# Designing a minibinder against a bdelloid IST1 homolog

A lone tryptophan sits near the start of the target, an IST1 homolog sequence from Bdelloidea. It lies at one end of a mostly helical site that mixes hydrophobic and charged side chains. The starting binder had 85 residues and three helices. None of these binders was made or tested, so all structures and binding effects are computed predictions.

Target: MPDNKWTADLKTVLQVAKARLDVREKKKSEQVAKERYTVADYVRNNKVPRARIAVEHLVREDYKIEAMDRIEAYLDTLLMRMQLIKDRPKNGAVDPAIEQPLANFFMGCTISYTRYT

Starting binder: PLSPAERAERARARRVVAEIRRRSRETGELFFEAVRLRREGAPEAEIERQKARAYRAAIRGILFIVEAFLESEEVAVQFFFPDYQ

Each round changed the template, meaning the best design so far, and was compared with it. Changed residues always belong to the binder, and the partners they contact to the target.

## Round 1: V66Y + F80L

Binder Val66, in helix 2, packed against target Ala17 and Leu21, while Phe80, in the tail loop, lay on Ala67, Arg70, Ile71 and Tyr74. The variant was predicted to bind worse and was dropped. Tyr66 reached Leu14, Ile71 and Leu75 instead, and Leu80 kept only Ala67 and Ile71. Tyrosine may have been too bulky for the valine's place, though neither change was tried alone.

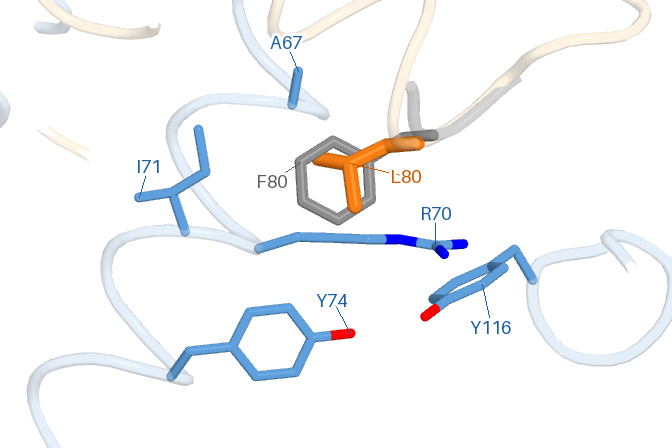
F80L (old side chain gray, new orange) with target Ala67, Arg70, Ile71 and Tyr74 (blue). Throughout, dashed lines are the polar contacts of just the one model drawn; a bond that most other predictions lack is treated as absent in the text.

## Round 2: A58F + E74K + F81R

Ala58 in helix 2 touched target Phe106, Glu74 in helix 3 paired with Arg60, and Phe81 in the tail covered Tyr63, Glu66, Ala67 and Arg70. Predicted affinity decreased sharply, and the template stayed. The complex could not be modelled reliably, leaving crowding at 58 and repulsion from the new positive charges as guesses.

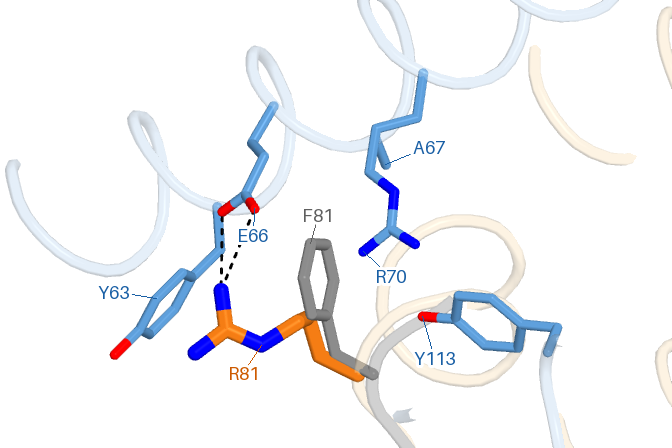
F81R with target Tyr63, Glu66, Ala67 and Arg70.

## Round 3: R56Q + I62Y + F69Y

Along helix 2, Arg56 rested on target Trp6, Ile62 on Val13, Leu14 and Phe106, and Phe69 on Ile71. This design was predicted to bind worse and was set aside. Gln56 lost Trp6, while Tyr62 and Tyr69 hydrogen-bonded to the backbone of Ile71 and Lys64, respectively. Those bonds may not have repaid the cost of burying hydroxyls among hydrophobic residues.

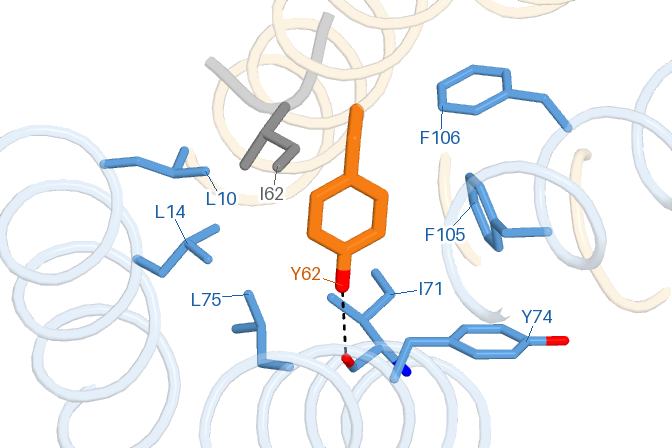
I62Y with target Leu14, Ile71, Tyr74, Leu75, Phe105 and Phe106.

## Round 4: R21S + G28L

In helix 1, Arg21 hydrogen-bonded to the backbone of target Cys109 and Ile111, and Gly28 grazed Phe106 and Met107. Predicted affinity hardly moved, so the template stood. Ser21 touched Tyr113 and Leu28 packed on Ala103 and Met107, perhaps offsetting the lost bonds.

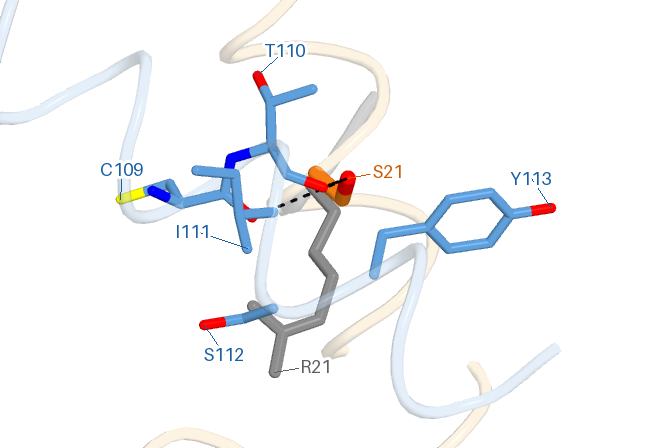
R21S with target residues Cys109 through Tyr113.

## Round 5: V35I + F80E

Val35 in helix 1 only brushed target Glu99, whereas Phe80 in the tail lay on Ala67, Arg70, Ile71 and Tyr74. The pair was predicted to bind better and became the template. The binder shifted, Ile35 packed on Glu99 and Gln100, and Glu80 had no lasting partner. Either the longer side chain at 35 or the resettling may have helped; the ring at 80 was evidently dispensable here.

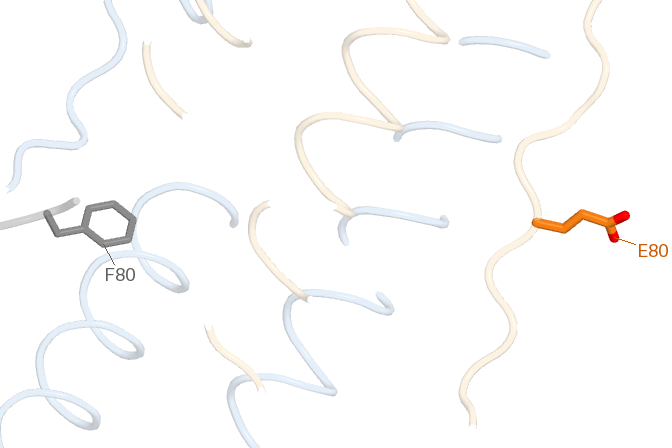
F80E, with the old binder laid onto the new pose and no target residue near enough to draw.

## Round 6: P1G + I59K + I65M

Pro1, at the binder's tip, had no stable contact. In helix 2, Ile59 packed on target Asp9, Leu10 and Val13, and Ile65 skimmed Ile71 and Tyr74. Predicted affinity increased, and all three changes joined the template. The pose moved again: Gly1 stayed free, Lys59 kept only Val13, and Met65 packed on Tyr74. Binder Glu73 also regained a salt bridge with target Lys28. Methionine's flexible reach may have contributed, but no change was isolated.

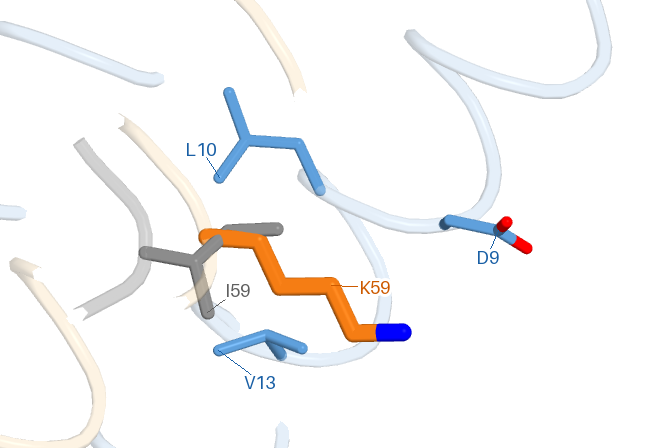
I59K with target Asp9, Leu10 and Val13.

## Round 7: G28A + A52S + F69V

Gly28 in helix 1 grazed target Ala103, Phe106 and Met107; in helix 2, Ala52 touched Trp6 and Phe69 touched Ile71. With predicted affinity about level, the template remained. Ala28 packed on Phe106 and Met107, and Ser52 and Val69 kept their partners, suggesting that Ile71 did not need an aromatic neighbor.

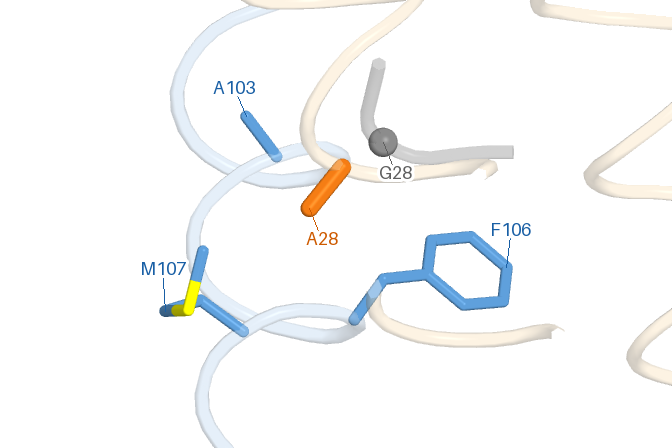
G28A with target Ala103, Phe106 and Met107.

## Round 8: G28A + G61T + F79L

Gly28 lay close to target Phe106, while Gly61 in helix 2 and Phe79 in the tail lacked steady partners. The design was predicted to bind about equally well and was not adopted. Ala28 and Thr61 both packed on Phe106, and Leu79 brushed Cys109 and Ser112. Binder Ile62 lost target Leu75 and binder Met65 lost Tyr74, possibly cancelling any gain.

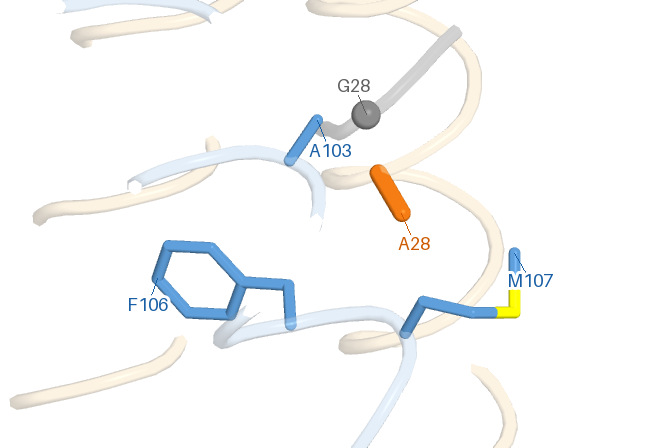
G28A beside target Ala103, Phe106 and Met107.

## Round 9: R25S + E48D

Arg25 in helix 1 leaned on target Met107, and Glu48 in helix 2 just reached Asp3. Predicted affinity was essentially unchanged, as was the template. Ser25 made only glancing contact and Asp48 none, so both positions seemed peripheral.

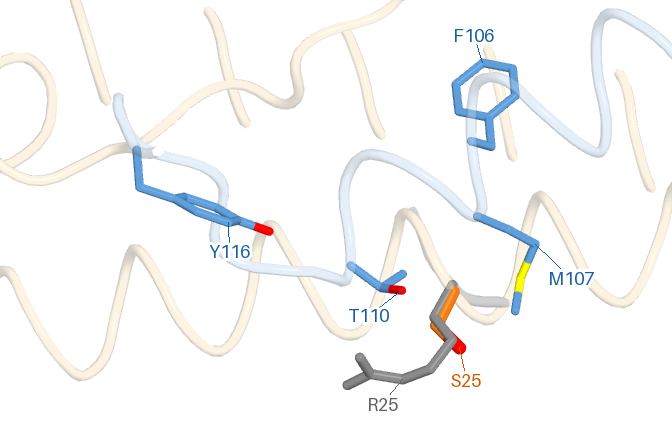
R25S with target Phe106, Met107 and Thr110.

## Round 10: R25M + I62E

Arg25 rested on target Met107, while Ile62, midway along helix 2, sat among Leu14, Leu75, Leu78 and Phe106. The variant was predicted to bind far worse and was discarded. Met25 kept Met107 and added Thr110. Glu62 hydrogen-bonded to Tyr74 but lay against Leu10, Leu78 and Phe106. Since position 25 had tolerated serine, the likely cause was a charge buried in a hydrophobic pocket, where it gives up its surrounding water.

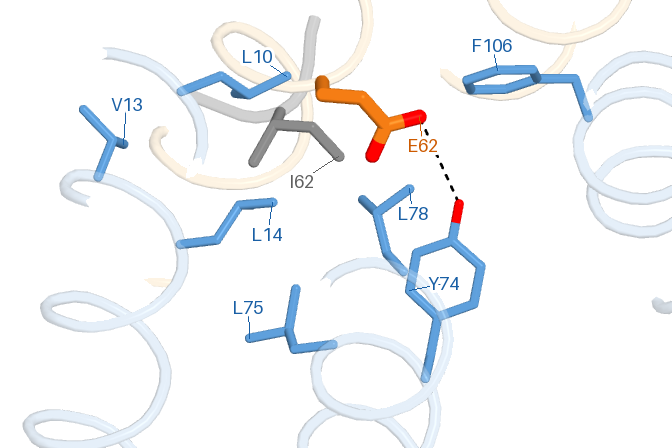
I62E with target Leu10, Leu14, Tyr74, Leu75, Leu78 and Phe106.

## Round 11: K59Y + F69V + Y84R

In helix 2, Lys59 touched target Val13 and Phe69 touched Ile71. Tyr84 in the tail packed on Tyr74, Thr77, Arg81 and Phe105, also hydrogen-bonding to the Phe105 backbone. Predicted affinity decreased, and the template held. In a shifted pose, Tyr59 grazed Leu10, Val69 kept Ile71, and Arg84 lost its hold. F69V had been tolerated earlier, which points to 59 or 84; an arginine might be repelled by target Arg81.

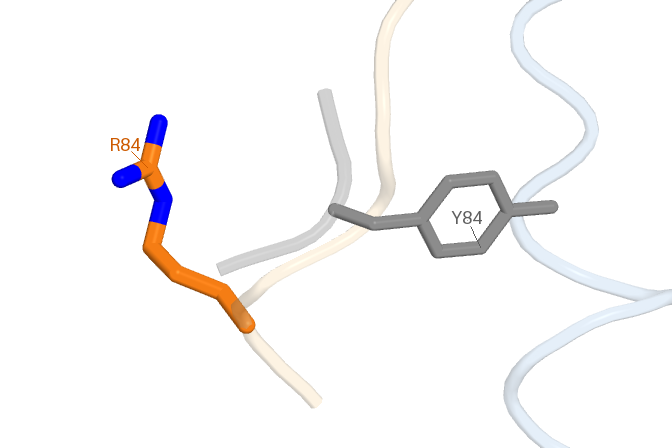
Y84R, with the old binder laid onto the new pose and no target residue close enough to show.

## Round 12: K51R + Y84F

Lys51 in helix 2 formed salt bridges with target Asp3 and Glu99, and Tyr84 lay on Tyr74, Thr77, Arg81 and Phe105. The pair was predicted to bind much like the template, which stayed. Arg51 bridged only Glu99, and Phe84 kept the packing without the hydrogen bond. The ring apparently mattered more than its hydroxyl.

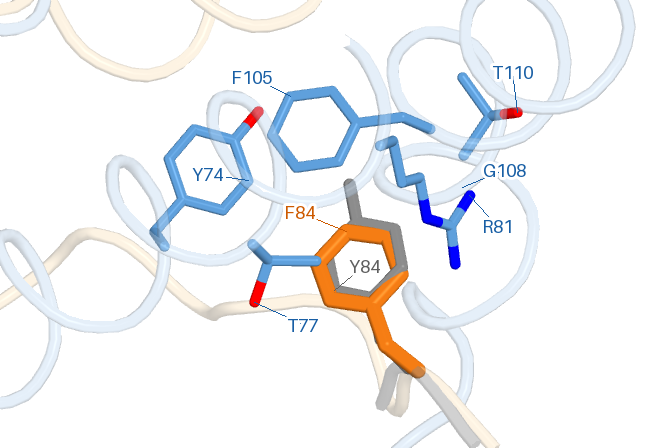
Y84F with target Tyr74, Thr77, Arg81 and Phe105.

## Round 13: R38M + R56I + A76V

Arg38 in helix 1 paired with target Glu99. Arg56 in helix 2 skimmed Trp6, and Ala76 in helix 3 skimmed Ala67 and Ile71. No clear change in predicted affinity followed, and nothing was kept. The binder shifted, placing Met38 on Val94 and Pro96, Ile56 on Trp6, and Val76 on Thr114 and Tyr116. New packing may have balanced the lost salt bridge.

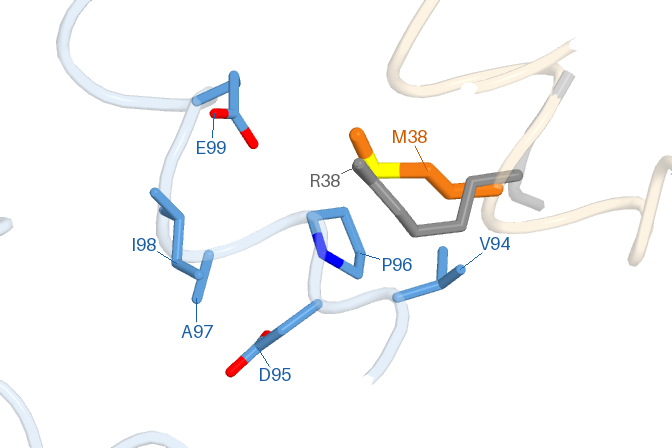
R38M with target residues Val94 through Glu99.

## Round 14: K51F + P82S

Lys51 bridged target Asp3 and Glu99, and Pro82 in the tail touched Gly108. This variant was predicted to bind worse and was left behind. Phe51 packed on Glu99 but could form no salt bridge, and Ser82 lost contact. Arginine's earlier tolerance suggests that 51 favored a positive charge, although removing proline may also have loosened the tail.

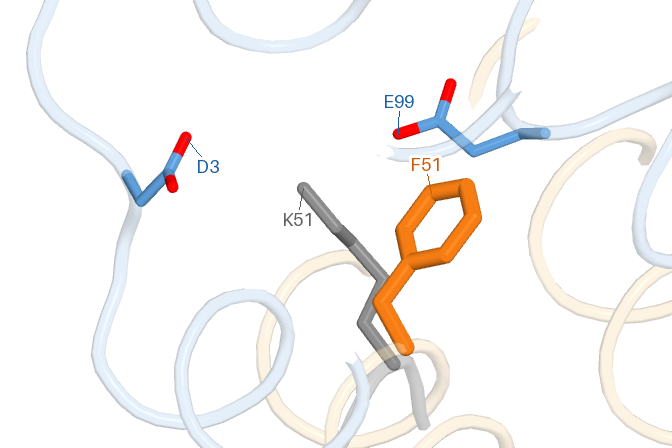
K51F with target Asp3 and Glu99.

## Round 15: L63E + M65I

In helix 2, Leu63 packed on target Val13 and Met65 on Tyr74. Predicted affinity decreased, leaving the template in place. Glu63 scarcely reached Val13, and Ile65 had no steady partner. Rounds 7 and 8 had lost the Met65 contact without apparent cost, so the charge beside hydrophobic Val13 may have mattered more.

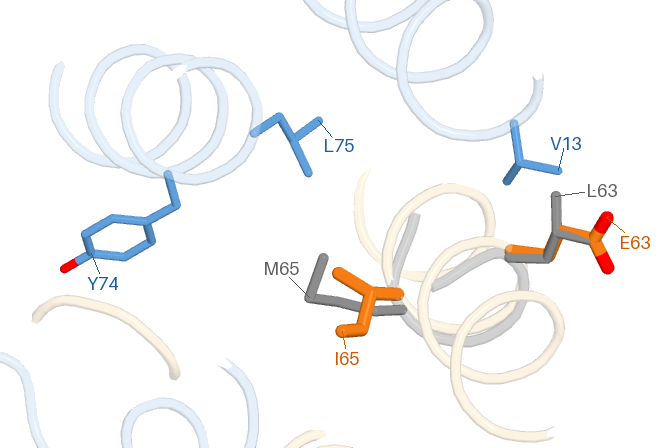
L63E + M65I with target Val13, Tyr74 and Leu75.

## Round 16: S24Q + F31V + F32H

In helix 1, Ser24 hydrogen-bonded to the backbone of target Phe106, Phe31 covered Glu99, Leu102, Ala103 and Phe106, and Phe32 touched Ala103 and Met107. The design was predicted to bind about as well and was not carried forward. The pose shifted: Gln24 met Tyr113, Val31 kept only Phe106, and His32 came free. The contacts do not explain why these losses cost so little.

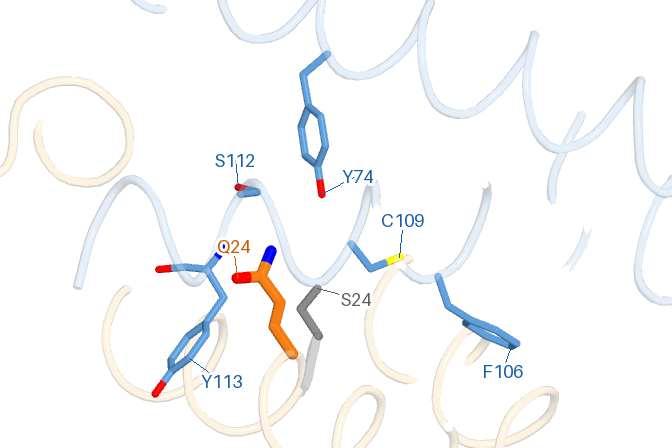
S24Q with target Phe106, Cys109, Ser112 and Tyr113.

## Round 17: A76V + V77P

In helix 3, Ala76 grazed target Ala67 and Ile71, and Val77 packed on Tyr63 and Lys64. Predicted affinity stayed about the same, and the template was retained. After a shift, Val76 touched Ala67 and Arg115, and Pro77 touched Ile71. This end of the helix seemed able to trade partners.

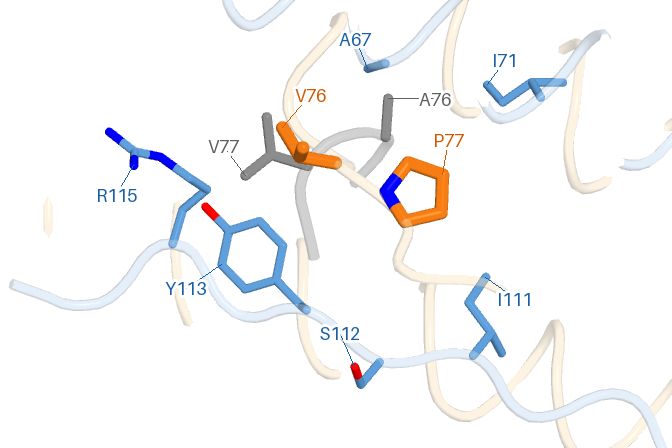
A76V + V77P, with the old binder laid onto the new pose, beside target Ala67, Ile71 and Arg115.

## What the target wants from a binder

The best design came from round 6 and carried P1G + V35I + I59K + I65M + F80E. It was predicted to bind far better than the start, with a confidently modelled interface.

Final binder: GLSPAERAERARARRVVAEIRRRSRETGELFFEAIRLRREGAPEAEIERQKARAYRAAKRGILFMVEAFLESEEVAVQFEFPDYQ

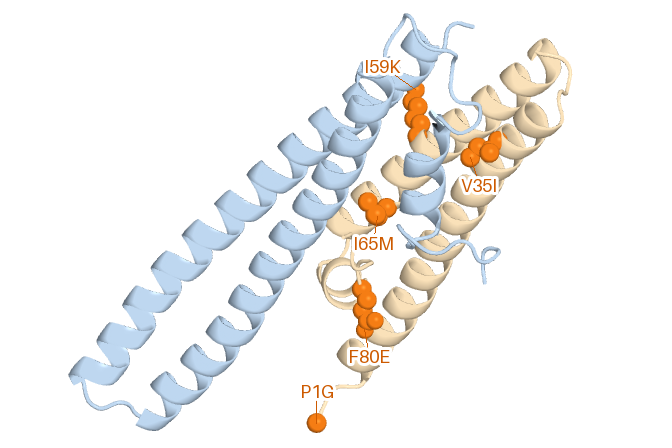
The final complex, with the target pale blue, the binder pale orange and the changed side chains as orange spheres.

The predictions favor a hydrophobic face on binder helix 2: Ile62 among target Leu14, Leu75, Leu78 and Phe106, Leu63 on Val13, and a compact Val66 on Ala17. Binder Tyr55 covered target Trp6, Thr7, Leu10 and Leu102, though it was never varied. Around that core, they favor a positive side chain at binder 51 facing target Glu99, and an aromatic ring at binder 84 against Tyr74 and Phe105. Binder Ile35, Lys59, Met65 and Glu80 are worth keeping as a set, since their separate effects are unknown.

Binder positions 25, 28, 48 and 69 appeared tolerant. The predictions argue most strongly against a charge at binder 62, and more tentatively against an acid at 63, large rings at 58, 62 or 66, and removing the charge at 51 or the ring at 84.